A tryptophan on a strand, flanked by a glycine-rich loop and a helix, marked the binding site on DNA gyrase inhibitor 2 from Dickeya dadantii. A 94-residue minibinder faced it, mainly through helices 3 and 4. Every structure and binding outcome here came from computation rather than experiment.

Target sequence: MTLRFDVAPPKKVHCLRVIGPYYQSVPDGFQKLMAWSQEQQLPWTETLAFYWDDPSETEQDQLRADVALVLPEGTAIGENTLGVREETVPGGLFAVLHTIVSNGEFAKAWNELYDLIAQNGYKPARGICFESYLCDGSSGNWEIEIWQSVDPNDGAQ

Starting binder: MIPFKLSEETRQKIIKRLEEAGIVVTEEFLEMLKRYSDEEVNGVAAAIELFEMLKKLIADNAGGDEKKEEKLYNVLLQAFFIFMEAMQEQQKQQ

In silico complex, binder last:
């Protein structure tokens, strides 16, 4: 488990909105998005998920997420019958946790990130947070990065 | 359409991942994967077929237990990513 703070440039992503229980909607979304990308012969370099609603505060059938791929710069998009959107993740300062998630315990990893953000004199910013999946299938666990935009605390240096 | 042929190594990775999670794979599933290894297939069509068969395996292994099904969906996604990364890697080498 490794925490870092990065100033990142804006990142263009190609995303598909999914709605429903995350454990179903996110895999269904990736299947559709990746099939679309492969049909277009559009290789992806990153696989991301954006979670817009808190399951403790929003009904399961209303949970919103985006599944996303990062494609090479200058990629031309062909026929878009699936409704894939091109969006820009704003650049800025991020806390980034590189970790291994066992037993599907993603919530535990997010809680650890937020604790570390606070311990290092930062707070979550109004902006973006997402998961980046680094797994190539070589391990039995999820190797991921968790990205959260951050601001310094007002009382910190 | 870009043809795809599943390597033995990747086929075994997928099976191993499912079995490590306690999923009992069916002969139908194994025959499907073997076909992907024995001949060149339409990669996109195979990916769709694989995903649907994975959902069937998850449902059968969960036995109607929603909590168990939720946990097994994580494994479904890992198996699917193993397949899709292999397909993308093969395209880079062509």
């Amino acid at each position: 488990m490794t925490l870092r703070f990065d100033v990142a440039p804006p990142k263009k992503v190609h995303c598909l909105r999914v709605i429903g229980p995350y454990y179903q909607s996110v895999p269904d979304g990736f299947q559709k998005l990746m099939a679309w990308s492969q049909e277009q012969q559009l290789p992806w370099t990153e696989t991301l998920a954006f979670y817009w609603d808190d399951p403790s505060e929003t009904e399961q059938d209303q949970l919103r997420a985006d599944v996303a791929l990062v494609l090479p710069e200058g990629t031309a998009i062909g026929e878009n019958t699936l409704g894939v959107r091109e969006e820009t993740v704003p650049g800025g300062l991020f806390a980034v946790l590189h970790t291994i998630v066992s037993n599907g315990e993603f919530a535990k990893a997010w809680n650890e990130l937020y604790d570390l953000i606070a311990q290092n004199g930062y707070k979550p910013a109004r902006g973006i947070c997402f998961e980046s999946y680094l797994c190539d299938g070589s391990s039995g666990n999820w190797e991921i990065e968790i990205w959260q935009s951050v601001d310094p605390n007002d009382g910190a240096q | 359409m870009i043809p795809f042929k599943l390597s033995e190594e990747t086929r075994q990775k997928i099976i191993k991942r499912l079995e490590e999670a306690g999923i009992v794979v069916t002969e139908e599933f194994l025959e499907m994967l073997k076909r992907y290894s024995d001949e060149e297939v339409n990669g996109v069509a195979a990916a769709i077929e694989l995903f649907e068969m994975l959902k069937k395996l998850i449902a059968d292994n969960a036995g109607g237990d929603e909590k168990k099904e939720e946990k097994l969906y994580n494994v479904l996604l890992q198996a699917f990513f193993i397949f899709m990364e292999a397909m993308q890697e093969q395209q880079k080498q062509q």

For predicted binding to the target, F51Y+I58V was slightly beneficial. On binder helix 3, Phe51 had rested against the target's Pro27, Asp28 and Gln31. Tyrosine kept the ring and added hydrogen bonds to Asp28 and the backbone of Pro27 and Asp28, and the pose shifted. Binder position 58 made no lasting contact either way, so Tyr51 was the likelier contributor, though this trial did not separate them. Both changes entered the incumbent, the best design so far.

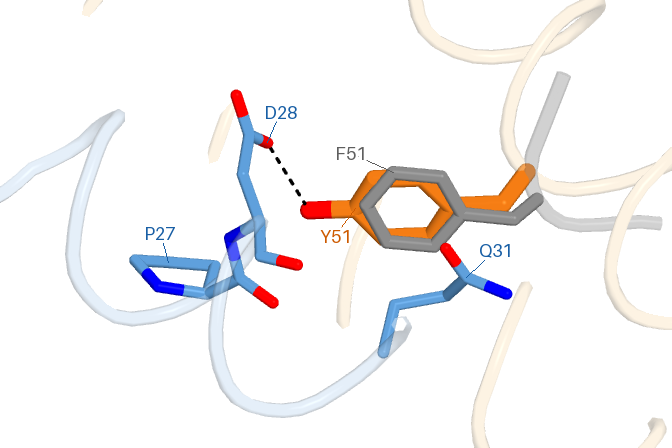
F51Y, with the old side chain gray, the new one orange, and target Pro27, Asp28 and Gln31 blue. Dashes in these pictures mark polar contacts in a single prediction; some don't hold up in repeat predictions, and the text doesn't count them.

With R17Q+E66Y, the binder was predicted to bind much as before. Gln17 lost the arginine's hydrogen bond to the backbone of target Ser138, while Tyr66 leaned on target Tyr23, which glutamate had only grazed, and hydrogen-bonded to target Gln60. Loss and gain may have cancelled, and the incumbent stayed.

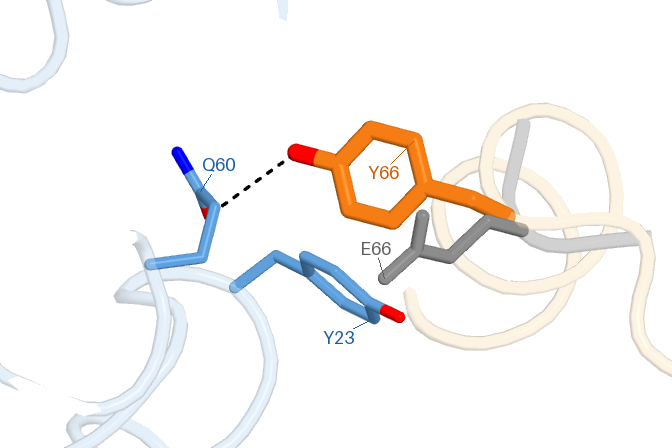
E66Y beside target Tyr23 and Gln60.

Next came Y51T+Y73M, which neither raised nor lowered modelled affinity appreciably and was not kept. Thr51 touched only target Gln31, and Met73 retained target Tyr23 and Pro27, but the hydrogen bonds of both tyrosines to target Asp28 disappeared. In the shifted pose, binder Lys13 formed a salt bridge with target Asp136, which perhaps compensated.

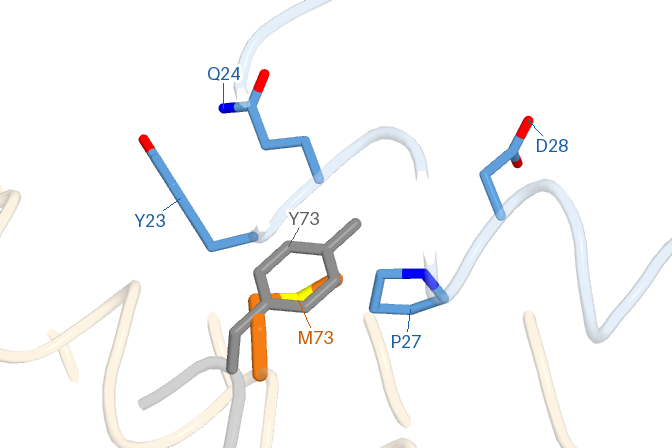
Y73M with target Tyr23, Gln24, Pro27 and Asp28.

In silico, M87W+Q88N lowered affinity. Trp87 lay against target Gln38, which methionine had scarcely reached, but Asn88 gave up glutamine's light touch on target Trp44. Binder Leu77 also parted from target Trp142. These small differences did not clearly explain the drop, and the pair was set aside.

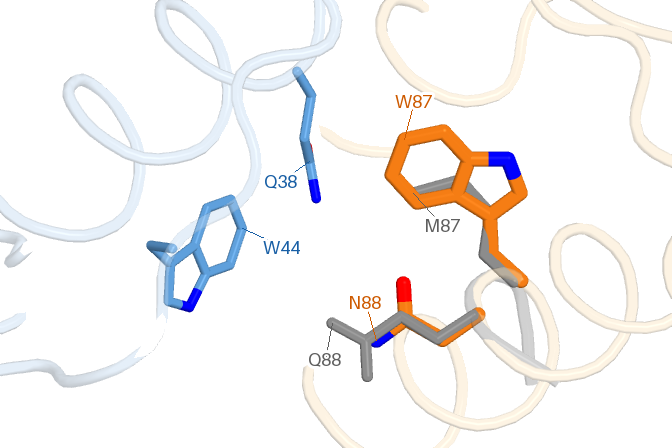
M87W+Q88N near target Gln38 and Trp44.

For computed binding, Q88N+Q91L was inconsequential. Here Asn88 traded the faint contact with target Trp44 for a hydrogen bond to target Gln38, while binder position 91 had no steady partner before or after. The incumbent was unchanged.

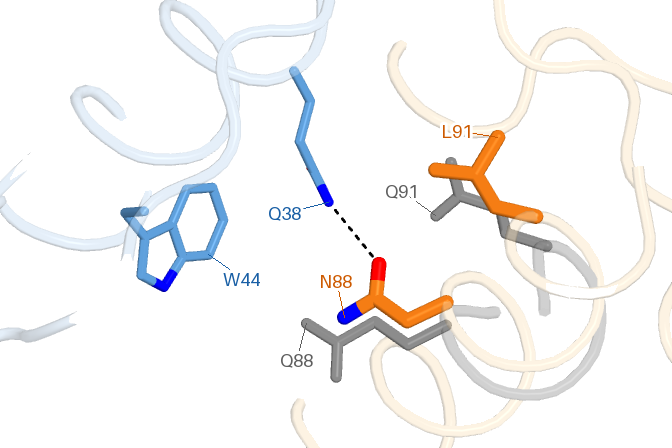
Q88N+Q91L near target Gln38 and Trp44.

With M1Q, the binder was expected to bind about as before, and the change was dropped. Neither residue at this terminal loop position held on to the target. Binder Leu77 again left target Trp142, suggesting that this loss alone had not caused the decline with M87W+Q88N.

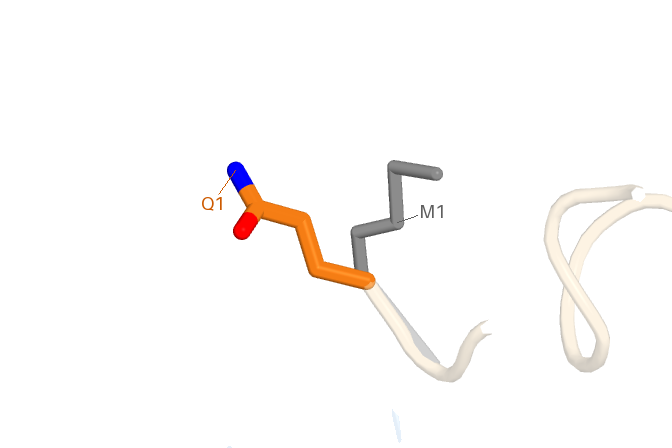
M1Q, with no target residue close enough to draw.

The next trial, I82M, left predicted affinity level with that of the incumbent, which stood. Isoleucine had sat against Ser138 in the target's loop, whereas methionine only brushed it. Close packing there seemed dispensable, or was offset by new contacts elsewhere with target Tyr23 and Pro27.

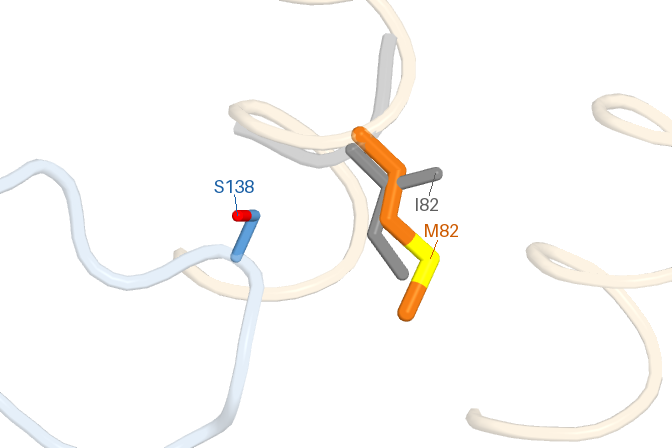
I82M next to target Ser138.

In the model, F81I+M84L lowered affinity sharply and was rejected. On binder helix 4, Phe81 had spanned target Met34, Asp136, Ser138 and Trp142, but Ile81 reached only Asp136 and Trp142. Leu84 skimmed target Met34 and Gln38 just as methionine had. The likeliest cause was that a short, branched side chain could not fill the ring's space, although neither change was tested alone.

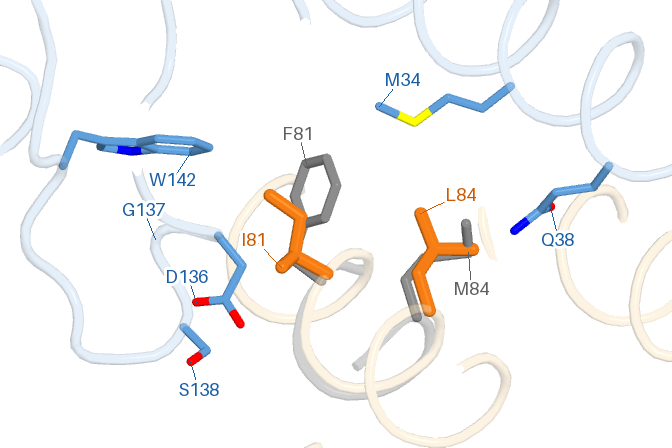
F81I+M84L among target Met34, Gln38, Asp136, Ser138 and Trp142.

For predicted binding, Y51R+F81M was harmful. Arg51 formed a salt bridge with target Asp28, but lost tyrosine's hydrogen bonds to the target backbone and brought positive charge near target Lys32. Met81 kept the ring's partners except target Ser138, and the pose moved. Charge repulsion or the loss of either ring could have been responsible, and the incumbent remained.

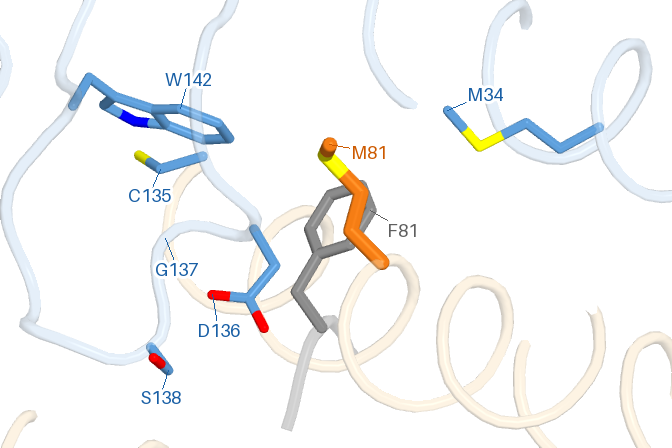
F81M with target Met34, Trp142 and the loop from Cys135 to Ser138.

With L77M+M87W, the binder was predicted to bind more avidly. On helix 4, Leu77 had touched target Pro27 and Trp142; in a shifted pose, Met77 also reached target Phe30 and Tyr133. A longer, flexible side chain plausibly fitted this aromatic patch better. Trp87 again made fuller contact with target Gln38 than methionine had. Both changes were carried forward.

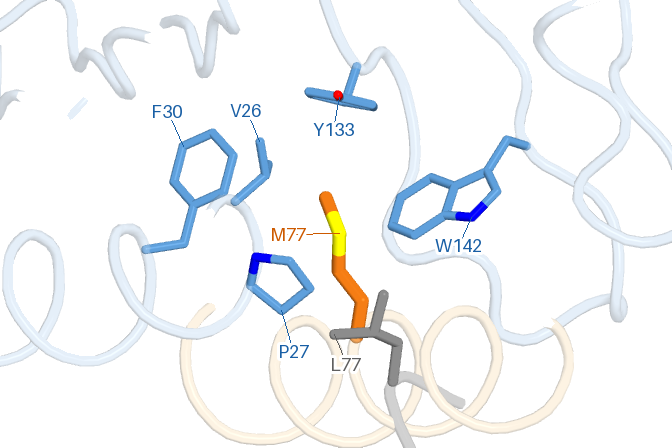
L77M amid target Val26, Pro27, Phe30, Tyr133 and Trp142.

N74F+Q91N followed and, relative to the new incumbent, lowered computed affinity. Asn74 had touched target Gly104 and hydrogen-bonded to target Trp142. Phe74 added contact with target Phe106 and bonded to Trp142 through its backbone, while Asn91 preserved glutamine's hydrogen bond to target Gln38. The bulky ring may have disturbed nearby packing, since binder Tyr73 lost target Pro27, but the contacts gave no firm explanation. Neither change was kept.

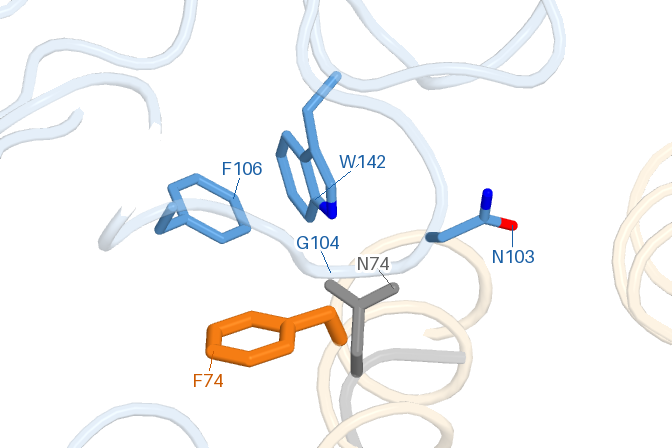
N74F beside target Asn103, Gly104, Phe106 and Trp142.

In silico, Y51Q greatly lowered affinity and was discarded. Glutamine still hydrogen-bonded to target Asp28 and touched target Gln31, but lost tyrosine's packing and backbone hydrogen bonds at Pro27 and Asp28. A polar link to Asp28 was apparently no substitute for a ring lying along the target helix.

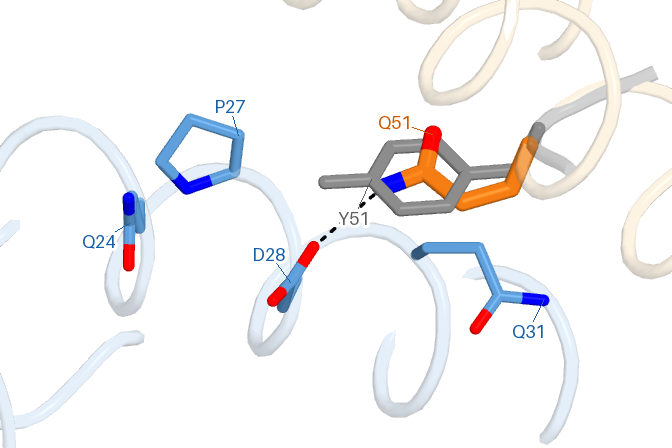
Y51Q with target Gln24, Pro27, Asp28 and Gln31.

For modelled binding, Y51K was very harmful. Of the tyrosine's contacts, lysine retained only target Gln31, and it formed no salt bridge with target Asp28. Tyr51 stayed, its ring and hydroxyl seemingly important in this pose. Threonine had been tolerated earlier, but alongside Y73M and with the binder repositioned.

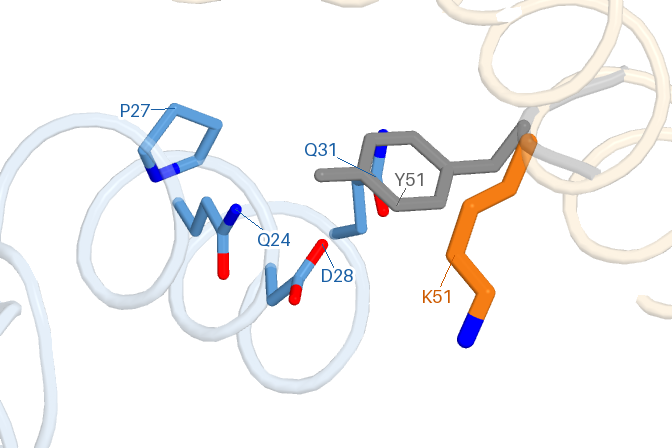
Y51K with target Gln24, Pro27, Asp28 and Gln31.

With I48Y+E69L, the binder was expected to bind about as well as the incumbent, which was retained. Tyr48 covered target Gln31 and Ala35, and Leu69 settled against target Tyr23, where the old residues had made only glancing contact. Binder Tyr73 meanwhile lost target Pro27, and the extra packing brought no net predicted gain.

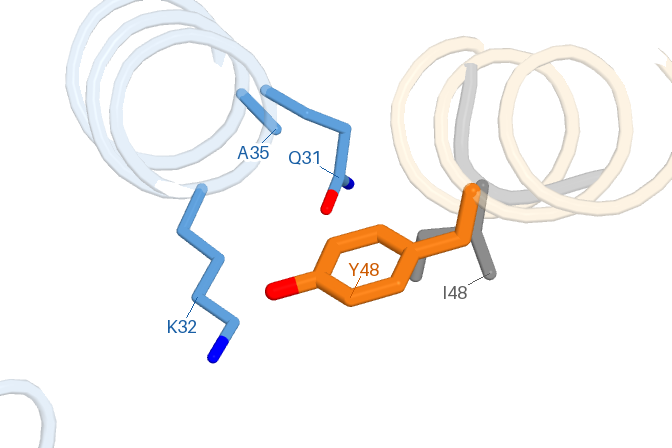
I48Y against target Gln31, Lys32 and Ala35.

Then came Q88N alone, which raised predicted affinity and was kept. Like Gln88 in this incumbent, Asn88 nestled against target Pro43 and Trp44 and hydrogen-bonded to the Trp44 backbone. The benefit may have been indirect: beside the shorter side chain, binder Glu85 gained packing and a hydrogen bond with Trp44, and its charge no longer sat close to that of target Asp136.

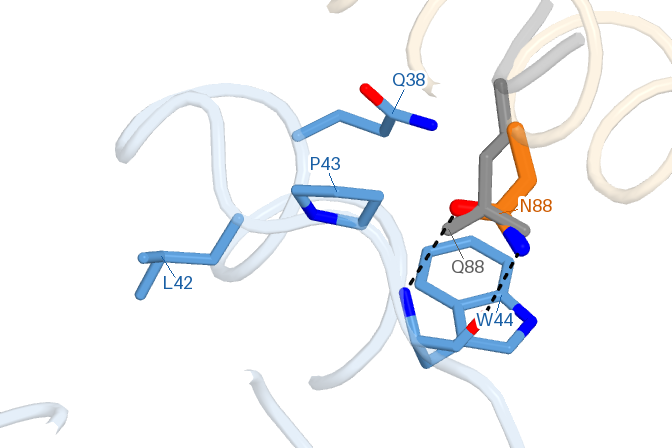
Q88N with target Gln38, Leu42, Pro43 and Trp44.

The best design overall carried F51Y+I58V+L77M+M87W+Q88N. It had a confidently modelled interface and was predicted to bind far better than the start. Only L77M distinguished it from the unfavorable M87W+Q88N variant, which isolated a predicted benefit of Met77 in that setting.

Final binder: MIPFKLSEETRQKIIKRLEEAGIVVTEEFLEMLKRYSDEEVNGVAAAIELYEMLKKLVADNAGGDEKKEEKLYNVLMQAFFIFMEAWNEQQKQQ

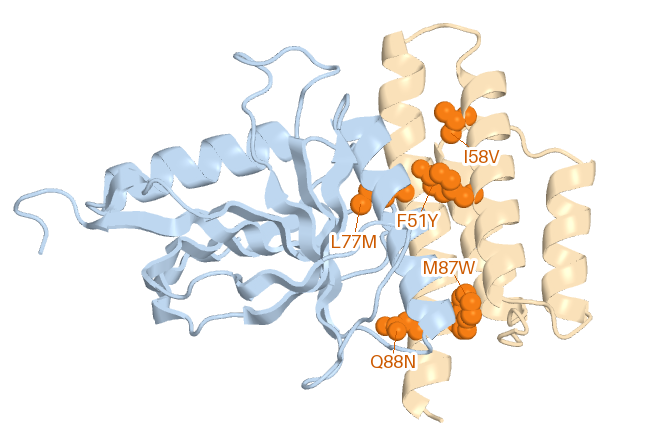
The final complex, with the target pale blue, the binder pale orange, and side chains differing from the start as orange spheres.

The predictions favored a hydrophobic center on binder helix 4, with flexible Met77 against target Pro27, Phe30, Tyr133 and Trp142, and aromatic Phe81 beside it, reaching target Met34. On helix 3 they favored Tyr51, which combined packing and hydrogen bonds at target Pro27 and Asp28. Toward the end of helix 4 they preferred a short amide, Asn88, at target Trp44, though only once Met77 and Trp87 were present. Binder Trp87 covered target Gln38, but its own value was never isolated.

The predictions argued against glutamine or lysine at binder position 51. Less certainly, because the changes came in pairs, they also disfavored arginine there, a nonaromatic residue at 81, and phenylalanine at 74. Larger or more hydrophobic side chains at binder positions 48, 66 and 69 added contacts without improving predicted binding in the combinations tried.